Researcher: The target is the putative Se/S carrier protein-like domain-containing protein from Clostridiaceae.

Target sequence: MKNMPEEESYYIAVFESKNHALQTYQHLEGLNLQQFQIIATPCKIKAGCSYSIRFDALEDLDVLIRETKRVHKKIASVYYVERTNRIRSFKKIKII

Starting nanobody, numbered sequentially along the chain: EVQLVESGGGLVQAGGSLRLSCVASGISNPFYLAAWYRQPPGNERDWVATIEGSSTRYADSVKGRFTVSRDNAKNTLYLQMNSLEPEDTATYYCWDVLYGIWGQGTLVTVSS

A model of the two together, with the target as the first chain:
């Protein structure tokens, strides 16, 4: 059986700015929170050179929100991403 | 027009059980990605359980005692709460994550 992800789901947090994403990520790394990954922001969400934070479990959103506030940065939006074979869909989540 | 309505909360003695219901109206195929959260009195809202398709996950504090489930025919999300403890006292909220909709909350009070 092929073991590659024909289906994959995860979350992407897009920040107010590139600097917000990078500084938040540095903070999370300093806390050894390895469930968070820095990624290039997908072009479907935002064109240009920007960064976002990926995580795979919904419950980690609370951790991300809390830690982002602690370093005085701001999340602009969060997306639920599903990939089925080669097609990715992005659904914006209301986090408030 | 679109709403989630929780019910099933109330006063229960420690060791007891309750089943919370969250009924969706005005949307199709609710609760594909959904969660229960709770807010204890005077505290911040805490994650309780998540359902994603057929997968479920639980907070450590409720694992083994609580079960989240979905009935697609009734557009209803459930939280079965067993072996309740006073620390489970909170307002419980359901959340349909993909539609971005929260319920109004249902109060659970667990007396010692």
């Amino acid at each position: 059986m092929k073991n590659m992800p024909e289906e994959e789901s995860y979350y992407i947090a897009v920040f107010e700015s590139k600097n917000h994403a990078l500084q938040t990520y540095q903070h999370l790394e300093g806390l050894n929170l390895q469930q968070f990954q820095i990624i290039a922001t997908p072009c479907k969400i935002k064109a240009g050179c920007s960064y976002s934070i990926r995580f795979d479990a919904l419950e980690d959103l609370d951790v991300l929100i809390r830690e982002t506030k602690r370093v005085h940065k701001k999340i602009a939006s969060v997306y639920y991403v599903e990939r089925t074979n080669r097609i990715r869909s992005f659904k914006k989540i209301k986090i408030i | 027009e679109v709403q989630l309505v929780e019910s099933g909360g109330g006063l229960v003695q420690a060791g007891g059980s309750l089943r919370l219901s969250c009924v969706a109206s005005g949307i199709s195929n609710p609760f594909y990605l959904a969660a229960w959260y709770r807010q204890p009195p005077g505290n911040e809202r805490d994650w309780v359980a998540t359902i994603e398709g057929s997968s479920t996950r639980y907070a450590d504090s409720v694992k083994g005692r609580f079960t989240v489930s979905r009935d697609n025919a009734k557009n209803t999300l459930y939280l079965q709460m067993n072996s309740l403890e006073p620390e489970d006292t909170a307002t419980y909220y359901c959340w349909d994550v993909l539609y971005g909709i929260w319920g109004q909350g249902t109060l659970v009070t667990v007396s010692s």

Modeller: All structures and effects on binding here are computed predictions, not measurements.

Researcher: Will the target be bound less tightly after the nanobody substitution Arg57Asp?

Modeller: Yes, less tightly, by prediction. Arg57, in CDR2, rests against the target's Glu59 and forms a salt bridge with it. With aspartate, no reliable bound arrangement emerges, plausibly because a pair of opposite charges becomes a pair of negative ones. The starting nanobody remains the working design.

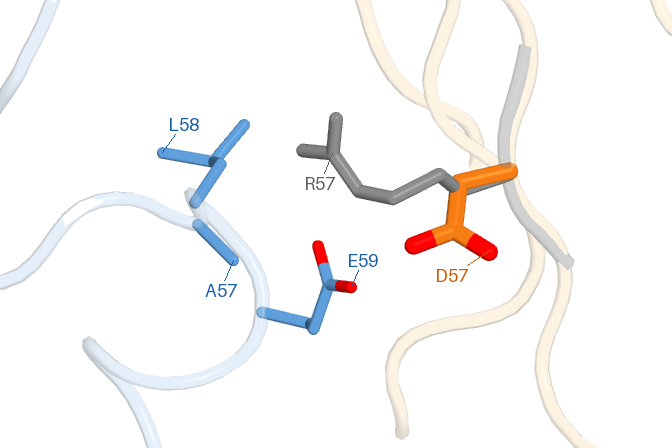
Arg57Asp overlaid on the earlier pose, with the old side chain gray, the new one orange, and target Ala57, Leu58 and Glu59 blue. These views use one predicted model apiece and draw its polar contacts as dashes; a bond that most other predictions lack is treated as absent in the text.

Researcher: Does the Leu98Tyr variant bind more tightly than the working design?

Modeller: No, it is predicted to bind about as tightly, so leucine stays. Either side chain at this CDR3 position lies against the target's Tyr80 and Lys91. The site seems to accept an aromatic ring without gaining from it.

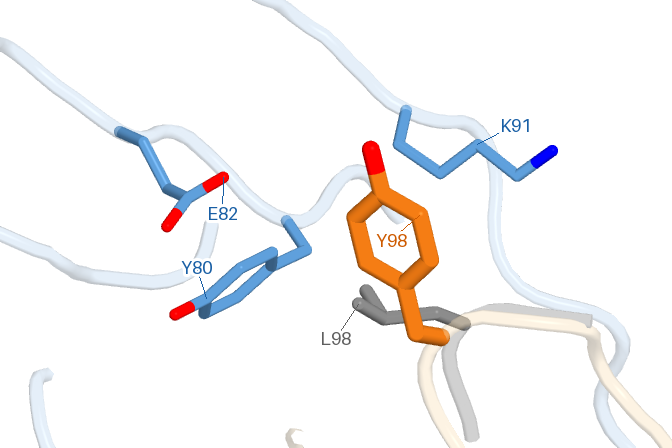
Leu98Tyr with target Tyr80, Glu82 and Lys91.

Researcher: Predict the consequence of Arg57Ser for target engagement.

Modeller: Probably weaker engagement. Serine cannot form the salt bridge to target Glu59, and the nanobody's placement becomes uncertain. Since a neutral replacement also suffers, arginine's charge or reach appears useful in itself, and it is kept.

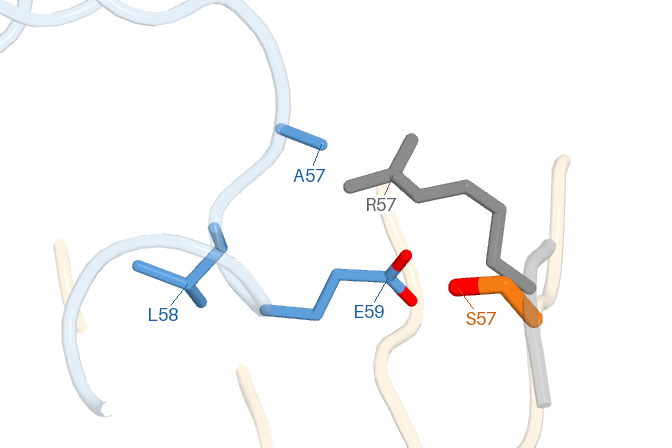
Arg57Ser with target Ala57, Leu58 and Glu59.

Researcher: Up, down or flat: how does Leu33Phe affect binding?

Modeller: Down, in the prediction. Leu33, in CDR1, nestles against the target's Tyr11 and Tyr80. Phenylalanine is also hydrophobic, yet gives no dependable pose, so its larger, rigid ring may fit poorly beside those tyrosines.

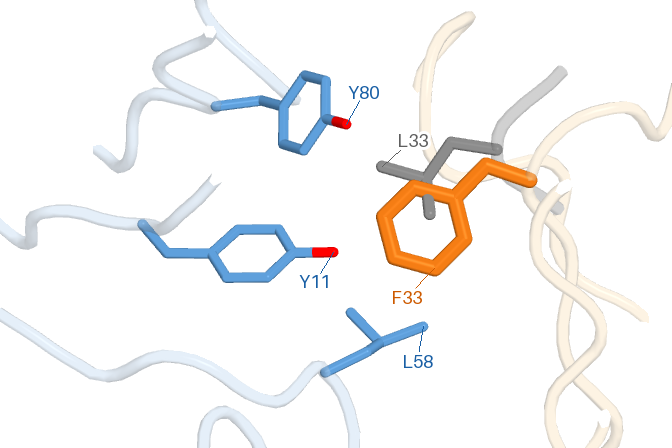
Leu33Phe with target Tyr11, Leu58 and Tyr80.

Researcher: Is Leu33Glu an improvement over the working design?

Modeller: No, it is a predicted setback. Leucine's packing against the two target tyrosines gives way to an uncertain complex. A likely reason is the cost of drawing a charged group out of water onto a largely nonpolar surface.

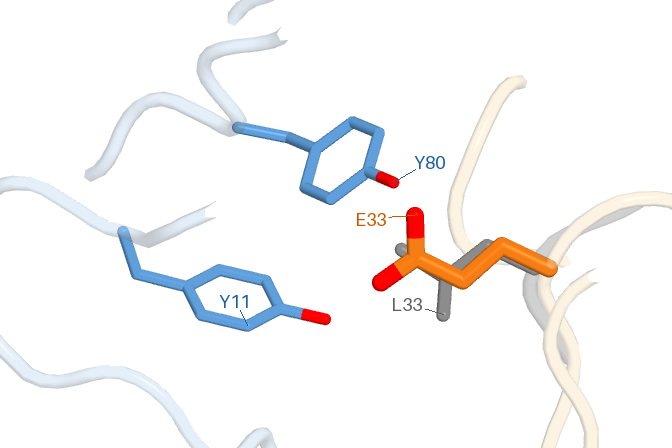
Leu33Glu overlaid on the earlier pose, with target Tyr11 and Tyr80.

Researcher: Does Tyr32Asp tend to improve or spoil binding?

Modeller: It is expected to spoil it. Tyr32, in CDR1, only grazes the target's Tyr80 and Glu82, so its contacts hardly explain why the variant has no settled pose. Aspartate might repel Glu82, or tyrosine might help shape the loop.

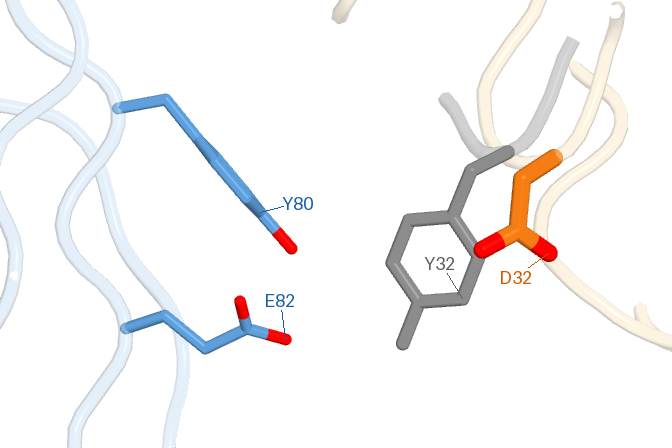
Tyr32Asp with target Tyr80 and Glu82.

Researcher: Will the target be held less tightly after Leu33His?

Modeller: Yes, less tightly, as modelled. The variant cannot be placed with confidence. Histidine's polar ring seems a poor substitute for leucine against target Tyr11 and Tyr80. The working design is still the starting sequence.

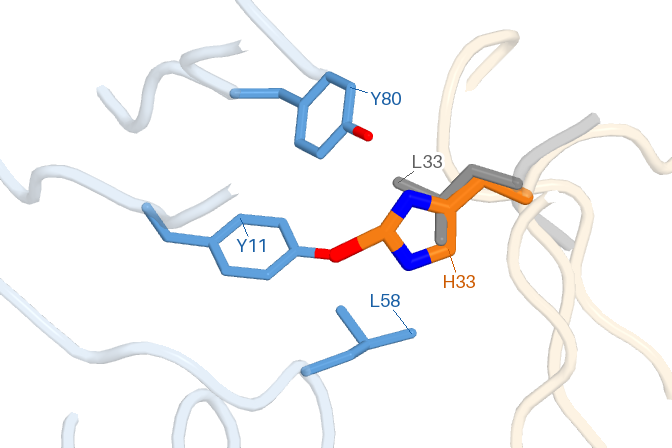
Leu33His with target Tyr11, Leu58 and Tyr80.

Researcher: Does the Leu33Val variant bind more tightly than the working design?

Modeller: No, predicted binding is about the same. The shorter valine keeps target Tyr80 but loses Tyr11, which the nanobody's Glu52 now touches, perhaps in compensation. A compact aliphatic side chain seems to suit this position. Leucine stays.

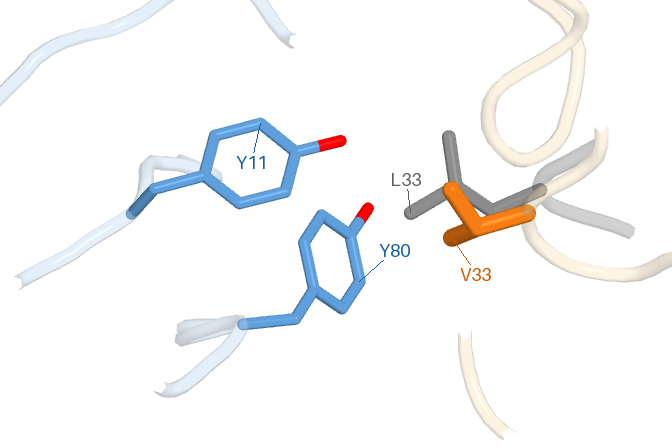
Leu33Val with target Tyr11 and Tyr80.

Researcher: Predict what Trp95Gly does to target engagement.

Modeller: Probably stronger engagement. Trp95, in CDR3, lies against the target's Leu58 and Ile93, whereas glycine makes no lasting contact. The gains appear in the nanobody's framework: Tyr37 now meets target Ile95 and Ile96, and the nanobody's Tyr93 also reaches Ile96. Removing the bulky ring may let the target's hydrophobic C-terminal tail settle against those tyrosines. Gly95 enters the working design.

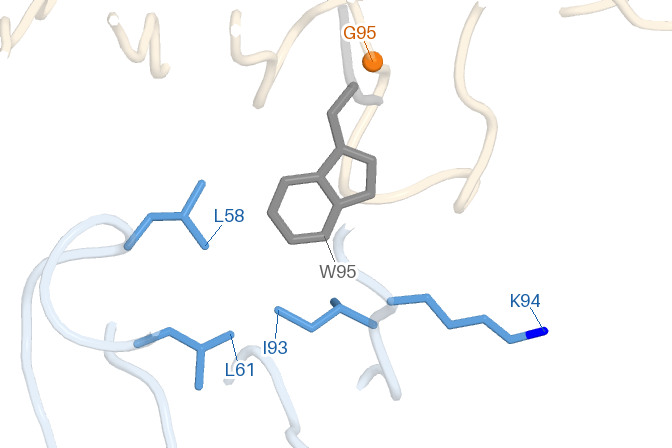
Trp95Gly with target Leu58, Leu61, Ile93 and Lys94.

Researcher: On that background, does Leu33Arg send binding up, down or nowhere?

Modeller: Far down, by prediction. Leu33 now packs against just Tyr80 of the target, and arginine leaves no convincing pose. Its length and charge are probably both awkward at this small nonpolar contact.

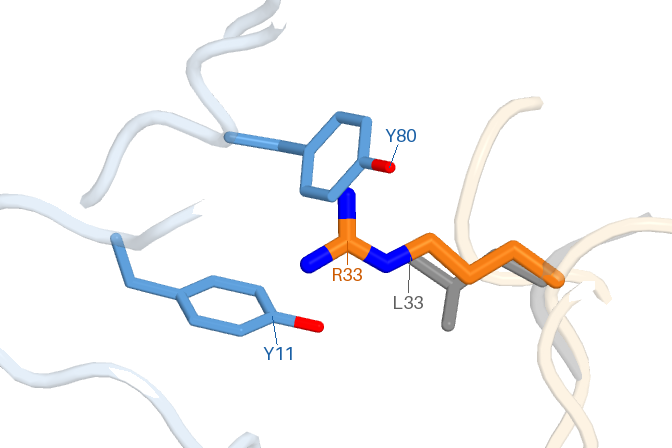
Leu33Arg overlaid on the earlier pose, with target Tyr11 and Tyr80.

Researcher: Is Leu33Glu an improvement with Gly95 present?

Modeller: No, it is a large predicted setback. Leucine's contact with target Tyr80 is again replaced by an ill-defined complex. Both charges fare badly here, which suggests a need for nonpolar packing, and Leu33 is retained.

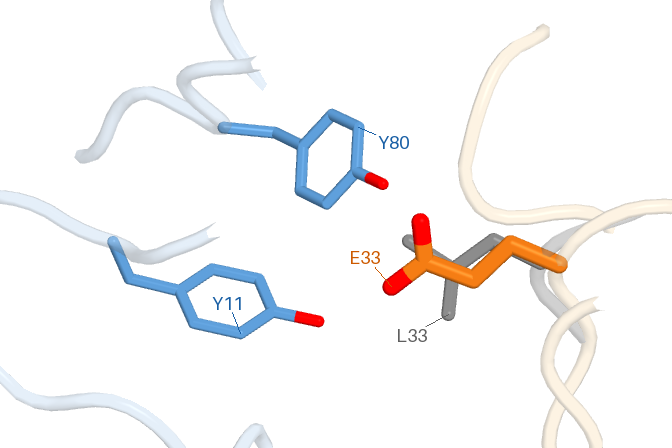
Leu33Glu overlaid on the earlier pose, beside target Tyr11 and Tyr80.

Researcher: Does Glu52Lys tend to improve or spoil binding?

Modeller: It is predicted to improve it. Glu52, in CDR2, hydrogen-bonds to the target's Ser9 and Tyr80, while lysine keeps only the bond to Ser9, so the contacts do not explain the gain. A positive charge may better suit a site that includes several acidic residues, but no new salt bridge appears. Lys52 is carried forward with Gly95.

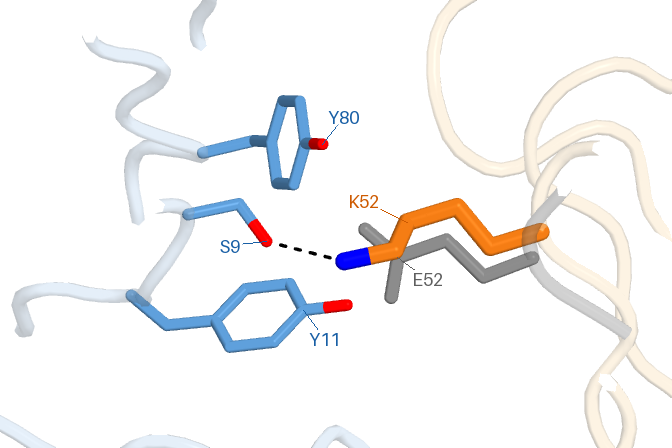
Glu52Lys with target Ser9, Tyr11 and Tyr80.

Researcher: Will the target be bound less tightly after Val97Pro?

Modeller: No, about equally tightly, as computed. Val97, in CDR3, touches target Ile93 and Ile95. Proline keeps Ile93 and adds a hydrogen bond between its backbone and that of target Lys94. The nanobody's Tyr32 gains a hydrogen bond to target Glu82 and its Lys52 leans on target Tyr80, but its Tyr37 and Arg45 both lose target Ile95. These changes seem to cancel, and valine stays.

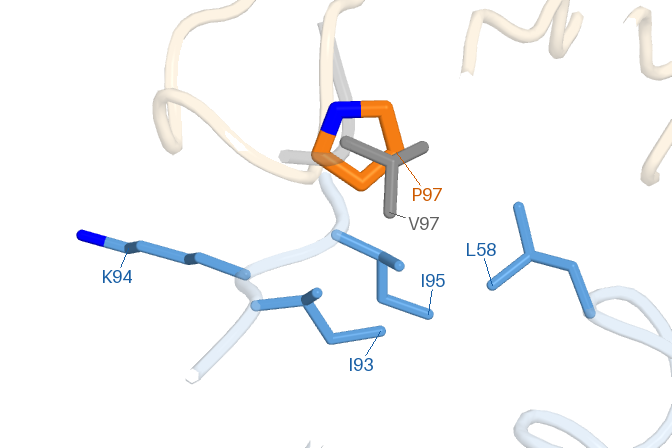
Val97Pro with target Leu58, Ile93, Lys94 and Ile95.

Researcher: Does the Leu98Gln variant bind more tightly than the working design?

Modeller: No, far less tightly, according to the prediction. Leu98 sits against target Tyr80, and glutamine yields no trustworthy pose. Tyrosine's acceptance at an earlier step suggests that this position needs a broad nonpolar surface, which an amide lacks.

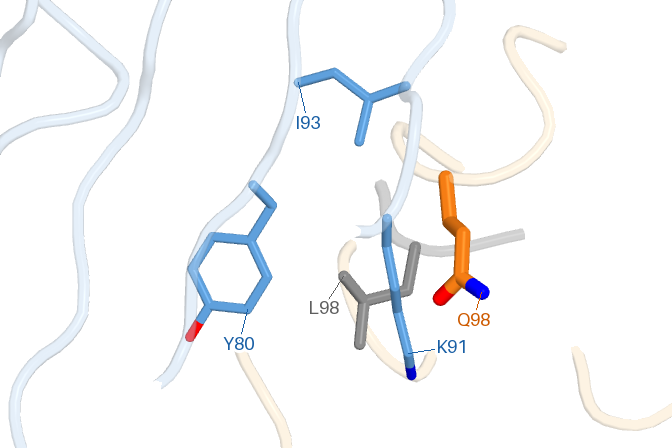
Leu98Gln with target Tyr80, Lys91 and Ile93.

Researcher: Predict the consequence of Val97Met for engagement.

Modeller: Probably much weaker engagement. Methionine keeps valine's contacts with target Ile93 and Ile95 and adds Leu58. The nanobody's Trp47 also gains a backbone hydrogen bond with target Asp62, and its Lys52 meets target Tyr80. These contacts do not account for the loss, though the longer side chain may crowd the tail. Valine is kept.

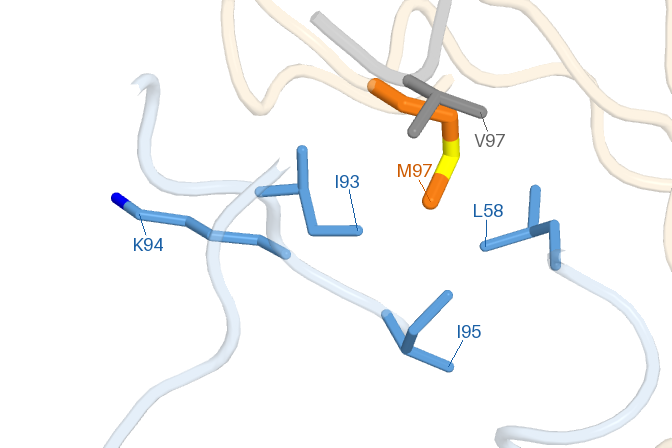
Val97Met with target Leu58, Ile93, Lys94 and Ile95.

Researcher: Up, down or flat for Leu98Asn?

Modeller: Sharply down, as modelled. Without leucine against target Tyr80, the nanobody again has no clear placement. Asparagine is close to leucine in size, so polarity is the likelier problem, as with glutamine.

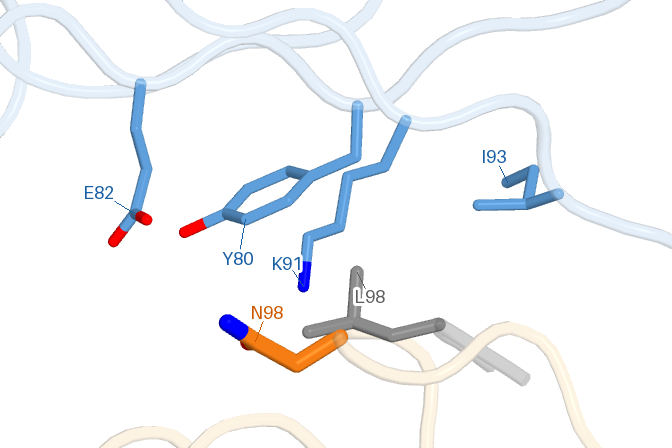
Leu98Asn with target Tyr80, Glu82, Lys91 and Ile93.

Researcher: Is Val97Trp an improvement over the working design?

Modeller: No, predicted binding is far worse. Tryptophan keeps target Ile93, trades Ile95 for Leu58 and Ile96, and forms a backbone hydrogen bond with Lys94, but the pose shifts. The nanobody's Tyr32 and Lys52 gain the same contacts as with proline, while its Tyr37 and Arg45 lose target Ile95 and its Tyr93 loses target Ile96. Taken with methionine, this suggests that extra bulk disturbs the seating of the tail. Val97 stays.

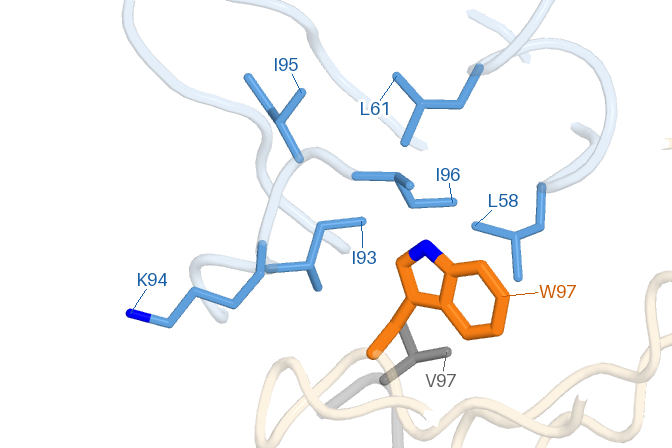
Val97Trp with target Leu58, Leu61 and Ile93 through Ile96.

Researcher: Does Gly100Ser tend to improve or spoil binding?

Modeller: It is expected to improve it. Gly100, in CDR3, only brushes the target's Lys94. Serine packs against that residue and hydrogen-bonds to its backbone, plausibly securing the tail while adding little bulk. Ser100 joins the working design.

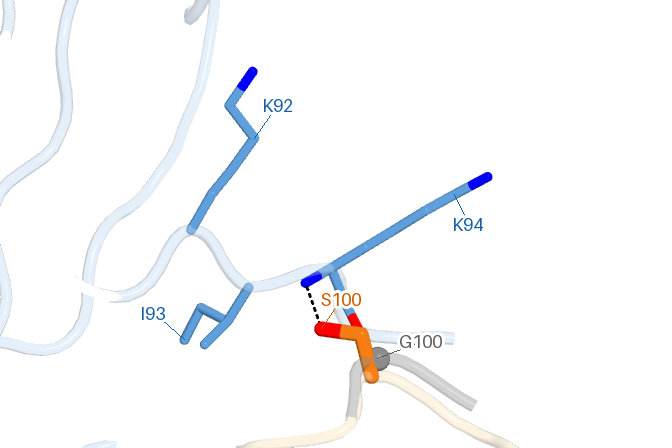
Gly100Ser with target Lys92, Ile93 and Lys94.

Researcher: Which design comes out best overall?

Modeller: The one combining Glu52Lys, Trp95Gly and Gly100Ser. It is predicted to bind far better than the starting nanobody, though confidence in its modelled interface is only moderate.

Its sequence is: EVQLVESGGGLVQAGGSLRLSCVASGISNPFYLAAWYRQPPGNERDWVATIKGSSTRYADSVKGRFTVSRDNAKNTLYLQMNSLEPEDTATYYCGDVLYSIWGQGTLVTVSS

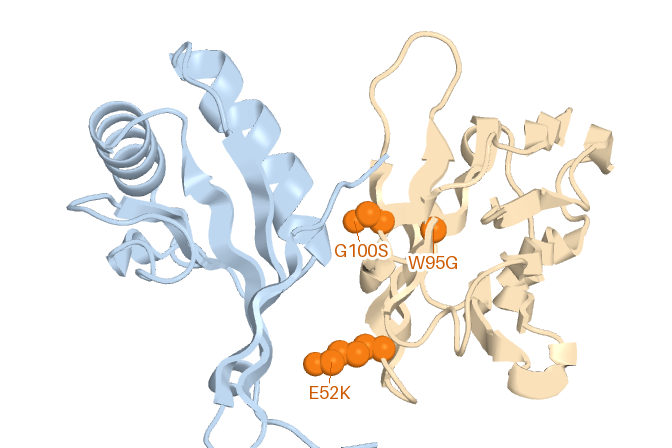
The whole final complex, with the target pale blue, the nanobody pale orange and the side chains that differ from the start as orange spheres.

Researcher: What does this target want from a binder?

Modeller: The predictions favor room and a grip for the target's tail, Ile93 to Ile96. The nanobody's framework residues Tyr37, Arg45, Tyr93 and Trp102 cover the two terminal isoleucines between them, though no substitution tests those positions. In CDR3, the predictions prefer glycine over tryptophan at 95, a compact valine or proline at 97, and serine at 100, which joins Trp102 in bonding to the backbone of target Lys94.

Around target Tyr80, they favor nonpolar surface from the nanobody: leucine or valine at 33, and leucine or tyrosine at 98, with both alternatives assessed only in the starting design. They also favor arginine at 57 to pair with target Glu59, and lysine at 52, which in the final design hydrogen-bonds to both Ser9 and Tyr80 of the target. The nanobody's Trp47 rests on target Glu59, and its Arg45 forms a salt bridge with target Asp62.

On the nanobody, the predictions argue against rings or charges at 33, amides at 98, aspartate at 32, giving up Arg57, and bulky side chains at 97, even when those touch more of the target.